An antibody Fv against a TfoX-like protein, one substitution at a time

The target is a TfoX-like protein from Gammaproteobacteria, or possibly one domain of it. Its binding site combines short helices and loops, mixing charged side chains with nonpolar patches and exposed backbone.

The target sequence: MTDHRLIDLPNIGAYSAHELERVDIVTAHDLRQLGAVQAFHRVWFHAERKPTENLLWALAGALDGRHWKSYDYHEKQALLNALEAHRKAQTLHDELQA

The starting Fv: VH: EVQLVESGGGLVQPGKSLKLSCEASGFTFSDSSMHWVRQAPGRGLESVAYIFGLSGTSKYADAVKGRFTVSRDNAKNLLFLQMNILKSEDTAMYYCARLSIFHAYWGQGTMVTVSS VL: DIQMTQSPSSLPASLGDRVTINCQASQDISRFLNWYQQKPGKAPKLLIYYADRLADGVPSRFSGSGSGRDSSFTISSLESEDIGSYYCQQLSSGLKTFGPGTKLEIK

Computed backbone of the complex, before any changes:
């Protein structure tokens, strides 16, 4: 199995690949291990200029094998709900370490 | 190694129901969108249903909307296709599949015959 | 639903021929298109992904091209093992629809 560069994935252009690499998400394997939600949150958390939700759809579609514009309202809500759940879980984890 | 194993096919009369199952292994099932694809004898491939990995949101081919329901049990790595109000046109080999840009994994298929 | 058409439906060809199969989508699918080969009694095999990328273990005589609504698949020099049915598949949407297929036969 070939481990693809991020730029070789569907939906992922040079800008998005660079933003992911800045947070140690370098290959398709790295992205698959994290999943779209965790990857989006990592980019968002460390970015000076916050990414739009289009990056979330792009990451999900890259892993799911579909165009990022093809997600309907309910599918987008499912991704946003998972993102919120991840953020709440991360906040709780951080508080327990403190 | 990815494996998909369908079951539940058989001979059924028109107007009756049948439920297909697919057991998945070798990948993270709960993250994966899954598909049902059918092929009538001597005919081409036809997508039947899609289920979104994260939420269970589903899409259907026009020919089966309102009659078929796809569902999943992520804890048991199972995919289902509930087929109601079966018609002779639904006679086909039914495949459980994981279809992405990079990979296509197919089960062996389970045959459904709708005949009086 | 994205509708897919495919031509020709049947393609008799001689060994060594260059073979081209065309696929057309009802709307823009970008490069979200795969090509499959199916032998009788077997599940389809992925040959070309993302319009023009060769799948692992697939011979280089197979190629694909296209974006938007129009895509094509080429076998540069037909071999006897290439007999079977060929399908395009769009993956732009969640429901992955297939073309009606092309039956490739040695004449």

All structures and binding changes here are computed from modelled interfaces, and none is measured. Numbering runs sequentially along each chain. Antibody residues are marked VH or VL, and unmarked residues belong to the target. Each step is compared with the parent, the best design so far.

VL Lys96, in CDR-L3, hydrogen-bonds to the backbone of Gly65. Does VL lysine 96 to leucine strengthen or weaken the complex? It is predicted to weaken it. Leucine makes no lasting contact, and its lack of a side-chain hydrogen-bond donor probably explains the loss.

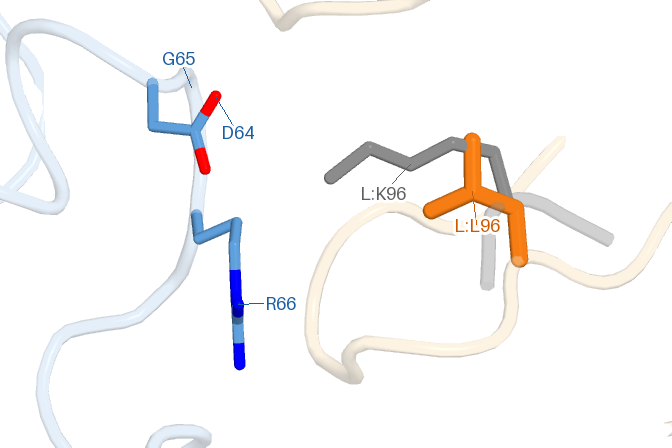
VL lysine 96 to leucine near Asp64, Gly65 and Arg66, with the old side chain gray, the new one orange and target residues blue. In every panel, a dashed line is a polar contact in that particular model; the discussion ignores those that don't recur across predictions.

VH Phe52, in CDR-H2, rests against Tyr71, Glu75 and Leu79. Is the Fv a worse binder after VH phenylalanine 52 to leucine? No, predicted binding is about the same. Leucine reaches only Glu75, but VH Ser55 now meets Ala78, which may help compensate.

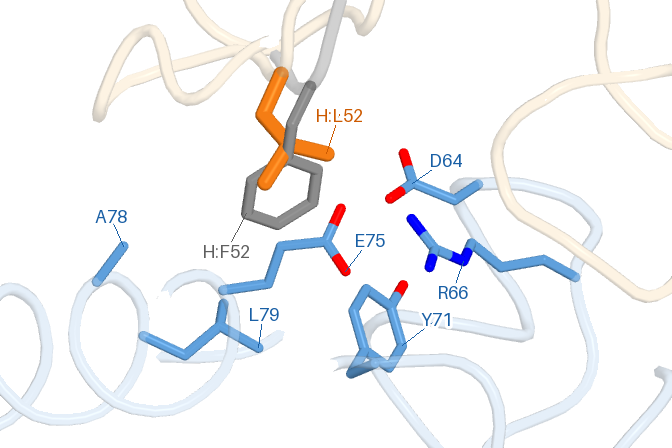
VH phenylalanine 52 to leucine, with target Tyr71, Glu75 and Leu79.

VL Phe32, in CDR-L1, lies against Pro10, Gly65, Arg66 and His67. Does binding get worse or better with VL phenylalanine 32 to tyrosine? Worse, the model says. Tyrosine gains a hydrogen bond to Asn11 but leaves Gly65, suggesting that the hydroxyl pulls the ring from a better seat.

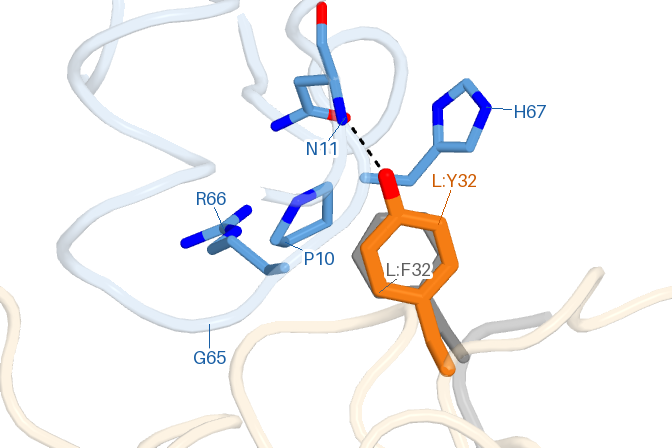
VL phenylalanine 32 to tyrosine, with target Pro10, Asn11 and Gly65.

The parent still has VH Phe52 on its Tyr71 patch and VL Lys96 bonded to Gly65. What is the impact of VH phenylalanine 52 to lysine with VL lysine 96 to arginine? Predicted binding strength falls sharply. No reliable binding arrangement emerges, so neither substitution can be singled out.

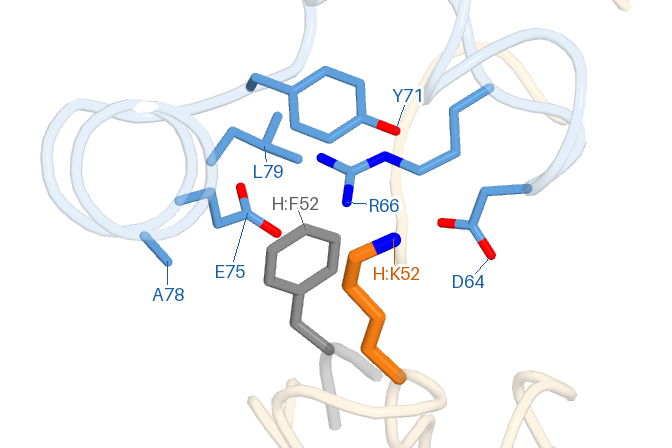
VH phenylalanine 52 to lysine, with target Tyr71, Glu75 and Leu79.

In CDR-H2, VH Tyr50 hydrogen-bonds to Asp64 and Arg66, and VH Lys59 forms a salt bridge with Asp72. Gain, loss or no change from VH tyrosine 50 to valine with VH lysine 59 to aspartate? A large predicted loss. The model cannot place the Fv with confidence. Valine has no hydroxyl and aspartate should repel Asp72, so either could be responsible.

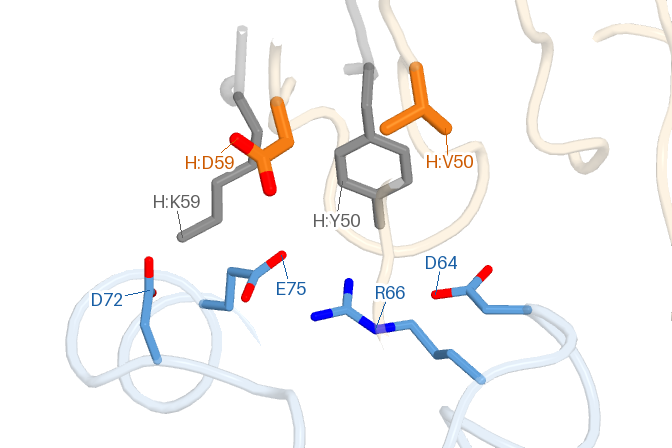
VH tyrosine 50 to valine and VH lysine 59 to aspartate, with target Asp64, Arg66 and Asp72.

VH Ile101, in CDR-H3, leans on Pro10 and Gly65. What does VH isoleucine 101 to glycine do to binding? It enhances predicted binding, and this design becomes the parent. Glycine only brushes the target, but neighboring VH Phe102 trades His4 for Ala28 and Leu63. Removing the branched side chain probably lets the loop settle more closely.

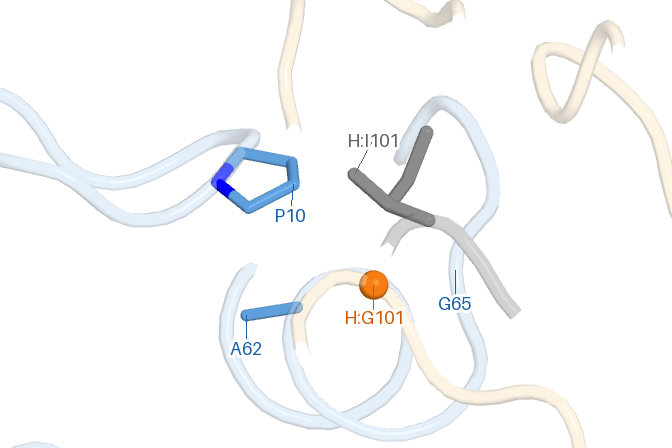
VH isoleucine 101 to glycine, with target Pro10, Ala62 and Gly65.

VH Ser33, in CDR-H1, hydrogen-bonds to Asp64, while VL Ser92, in CDR-L3, pairs backbones with His67. Do VH serine 33 to tyrosine and VL serine 92 to histidine together strengthen or weaken the complex? They weaken it greatly in the model. The histidine keeps the backbone pairing, but the tyrosine merely presses on Asp64, and VL Lys96 loses Gly65. Crowding by either ring is plausible.

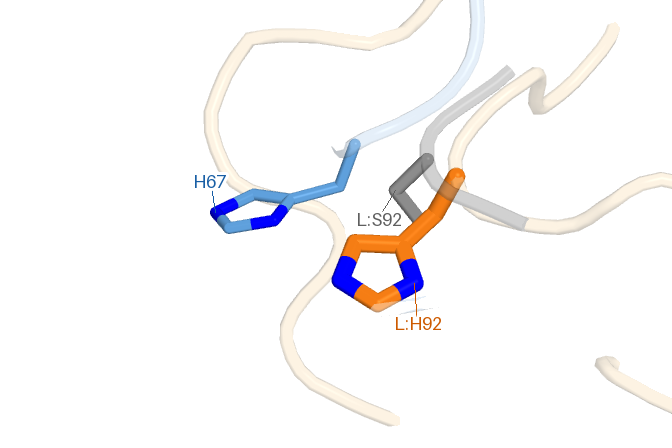
VL serine 92 to histidine, with target His67.

With VH Gly101 in place, VH Phe52 still covers Tyr71, Glu75 and Leu79. Is binding worse after VH phenylalanine 52 to leucine in this parent? Yes, it is predicted to be much worse. Leucine again keeps only Glu75, and VH Leu54 leaves both Ala78 and Leu79. This parent seems to depend more on the ring to seat CDR-H2.

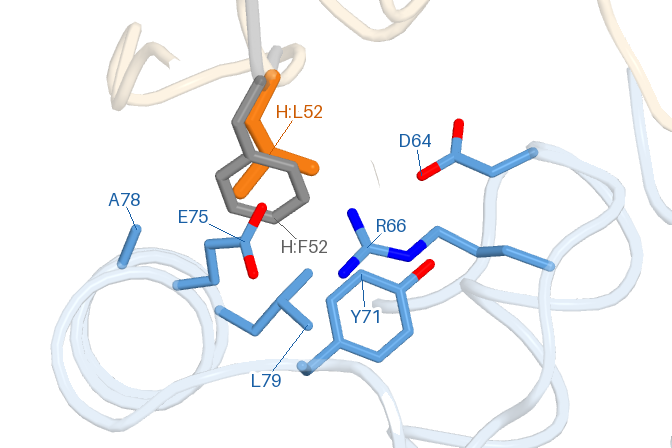
VH phenylalanine 52 to leucine, with target Glu75, Ala78 and Leu79.

In CDR-L2, VL Arg53 forms a salt bridge with Asp8, and VL Ala55 grazes His4. Does binding get worse or better with VL arginine 53 to lysine and VL alanine 55 to threonine? Most likely neither, by the prediction, so the parent stays. Lysine preserves the salt bridge and threonine remains peripheral, so little changes chemically.

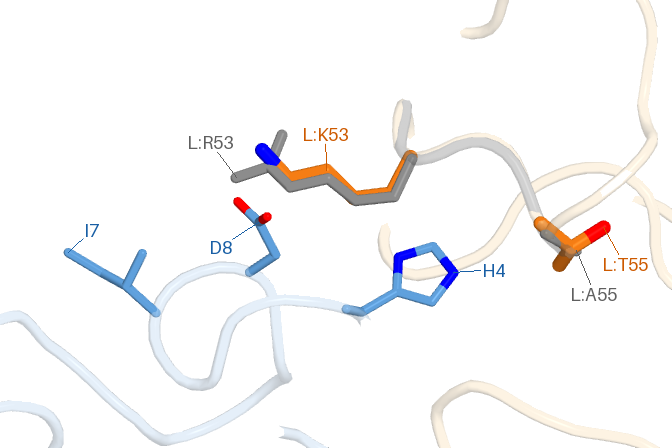
VL arginine 53 to lysine and VL alanine 55 to threonine, with target His4 and Asp8.

VH Ser100, in CDR-H3, has only glancing contact with Arg32 and the stretch from Leu63 to Gly65. What is the impact of VH serine 100 to glutamate? Predicted binding strength increases, and the substitution is carried forward. Glutamate lies against Arg32 and forms a salt bridge, while VH Gly101 gains a backbone hydrogen bond with Leu63. These additions apparently outweigh losing the bond from VH Ser33 to Asp64.

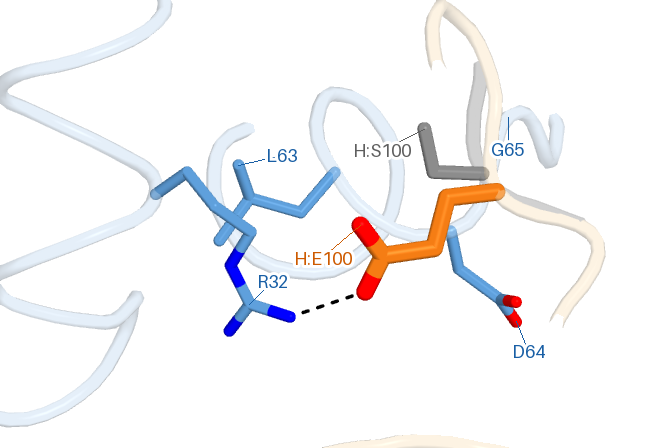
VH serine 100 to glutamate, with target Arg32 and Leu63.

The new parent retains the contacts of VH Phe52 with Tyr71, Glu75 and Leu79. Gain, loss or no change from VH phenylalanine 52 to leucine here? A predicted loss. Leucine holds only Glu75, and VH Leu54 slips off Ala78 and Leu79. A new salt bridge from VH Asp31 to Arg32 seems insufficient to offset the thinner packing.

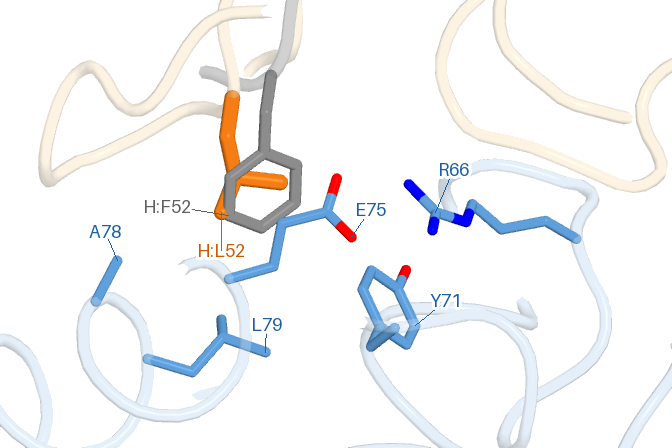
VH phenylalanine 52 to leucine, with target Tyr71, Ala78 and Leu79.

VH Phe102 nestles against His4, Leu9 and Ala28, and VL Ser92 pairs with the His67 backbone. What does VH phenylalanine 102 to tyrosine with VL serine 92 to asparagine do? It impairs predicted binding. Tyrosine keeps the same neighbors, whereas asparagine loses the backbone bond. That points toward the VL change, though neither is tested alone.

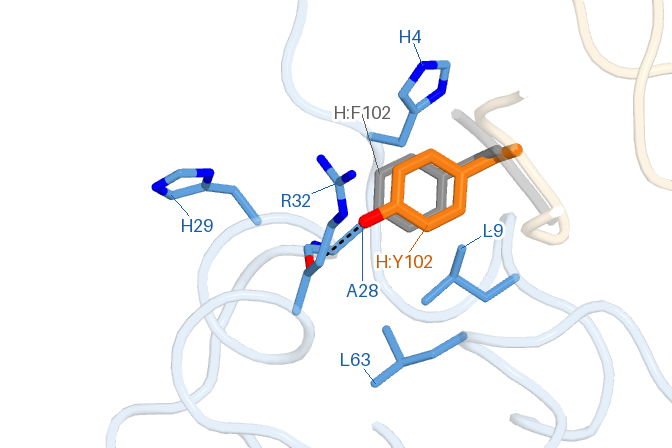
VH phenylalanine 102 to tyrosine, with target His4, Leu9 and Ala28.

VH Leu54, in CDR-H2, touches Ala78, Leu79 and Ala82. Does VH leucine 54 to phenylalanine strengthen or weaken the complex? It does neither in the model, and the parent is kept. The ring also reaches Val37, but VL Ser92 loses its backbone bond with His67, so gains and losses may cancel.

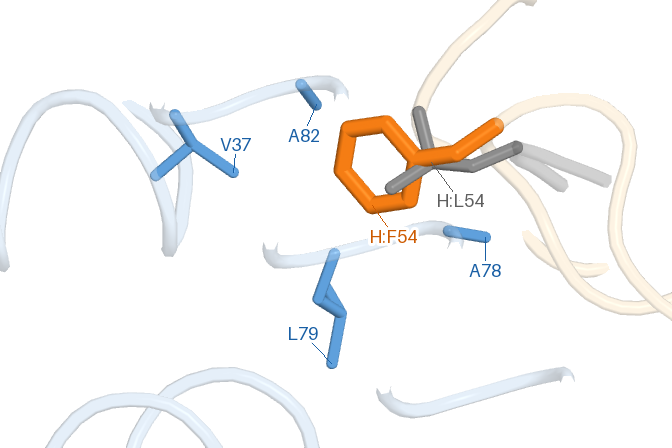
VH leucine 54 to phenylalanine, with target Val37, Ala78, Leu79 and Ala82.

VL Leu91, in CDR-L3, sits against Gly65, and VH Phe52 occupies its usual patch. Is the Fv a worse binder after VH phenylalanine 52 to leucine with VL leucine 91 to serine? No, it is predicted to bind better, and both substitutions enter the parent. The serine hydrogen-bonds to the Gly65 backbone, VH Ser33 regains Asp64, and VH Asp31 pairs with Arg32. VH Leu52 still reaches only Glu75. Because that leucine alone hurts the same parent, the serine probably supplies the benefit, though it may need the pairing.

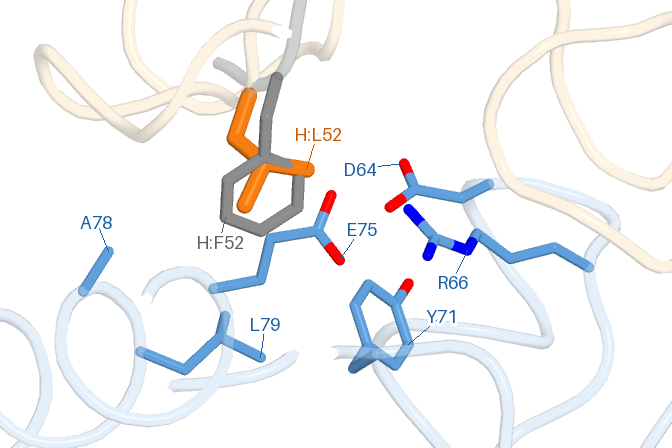
VH phenylalanine 52 to leucine, with target Asp64, Glu75 and Leu79.

VH Thr57, in CDR-H2, rests on Glu75. Does binding get worse or better with VH threonine 57 to serine? Neither, according to the model, so threonine stays. Serine keeps the contact, suggesting that the methyl group contributes little.

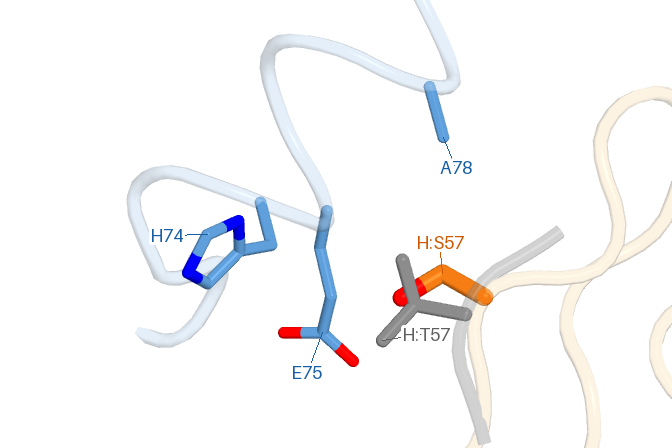
VH threonine 57 to serine, with target His74, Glu75 and Ala78.

VL Ser91 now hydrogen-bonds to the Gly65 backbone. What is the impact of VL serine 91 to tyrosine? Predicted binding strength drops steeply. The ring contacts Gly65 without that bond, VL Phe32 leaves Gly65, and VH Gly101 loses its bond to Leu63. Tyrosine is probably too bulky for a spot that accommodates leucine or serine.

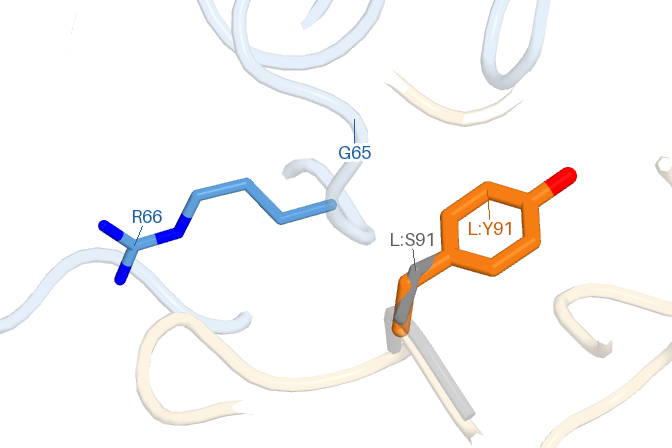
VL serine 91 to tyrosine, with target Gly65 and Arg66.

VH Ser32, in CDR-H1, skims Arg32, and VL Leu54, in CDR-L2, skims His4. Gain, loss or no change from VH serine 32 to asparagine with VL leucine 54 to proline? A predicted loss. Asparagine makes no stable contact and proline stays marginal, but VH Asp31 loses its salt bridge with Arg32. Either substitution might shift a loop, and the contacts cannot say which matters.

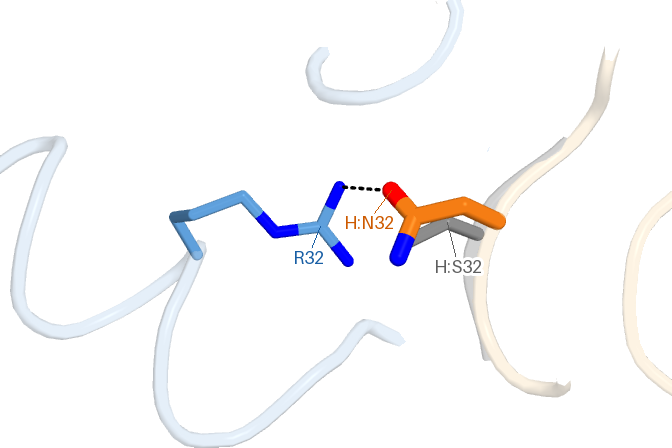
VH serine 32 to asparagine, with target Arg32.

The best design carries VH Leu52, VH Glu100, VH Gly101 and VL Ser91. It is predicted to bind far better than the starting Fv, with a confidently modelled interface.

Its sequence: VH: EVQLVESGGGLVQPGKSLKLSCEASGFTFSDSSMHWVRQAPGRGLESVAYILGLSGTSKYADAVKGRFTVSRDNAKNLLFLQMNILKSEDTAMYYCARLEGFHAYWGQGTMVTVSS VL: DIQMTQSPSSLPASLGDRVTINCQASQDISRFLNWYQQKPGKAPKLLIYYADRLADGVPSRFSGSGSGRDSSFTISSLESEDIGSYYCQQSSSGLKTFGPGTKLEIK

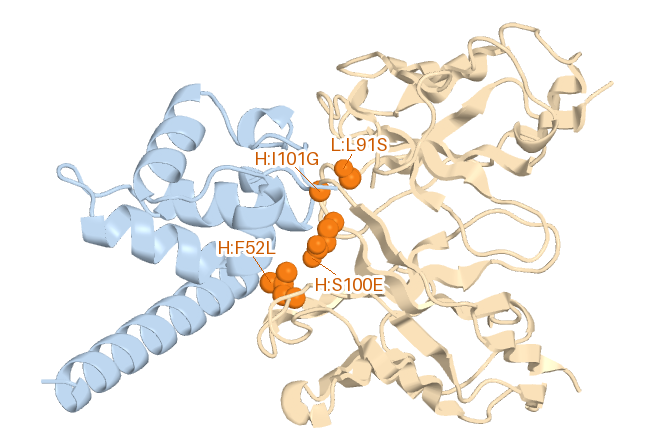
The final complex, with the target pale blue, the Fv pale orange and side chains that differ from the start as orange spheres.

The predictions favor a close, polar fit around the target's Leu63 to His67 stretch. That means glycine at VH 101, serines at VH 33, VL 91 and VL 92, and a hydrogen-bond donor such as lysine at VL 96. They also favor complementary charges: VH Glu100 and VH Asp31 against Arg32, VH Lys59 against Asp72, and a basic residue at VL 53 against Asp8.

Aromatic side chains fill out the modelled interface, with VL Phe32 on Pro10, VH Phe102 near Leu9 and Ala28, and VH Tyr50 bonding to Arg66 and Glu75. VH 52 depends on context, and leucine there is part of a gain only alongside VL Ser91. The predictions argue against bulky rings at VL 91, a hydroxyl on VL Phe32, and removing polar partners from the target's central loop.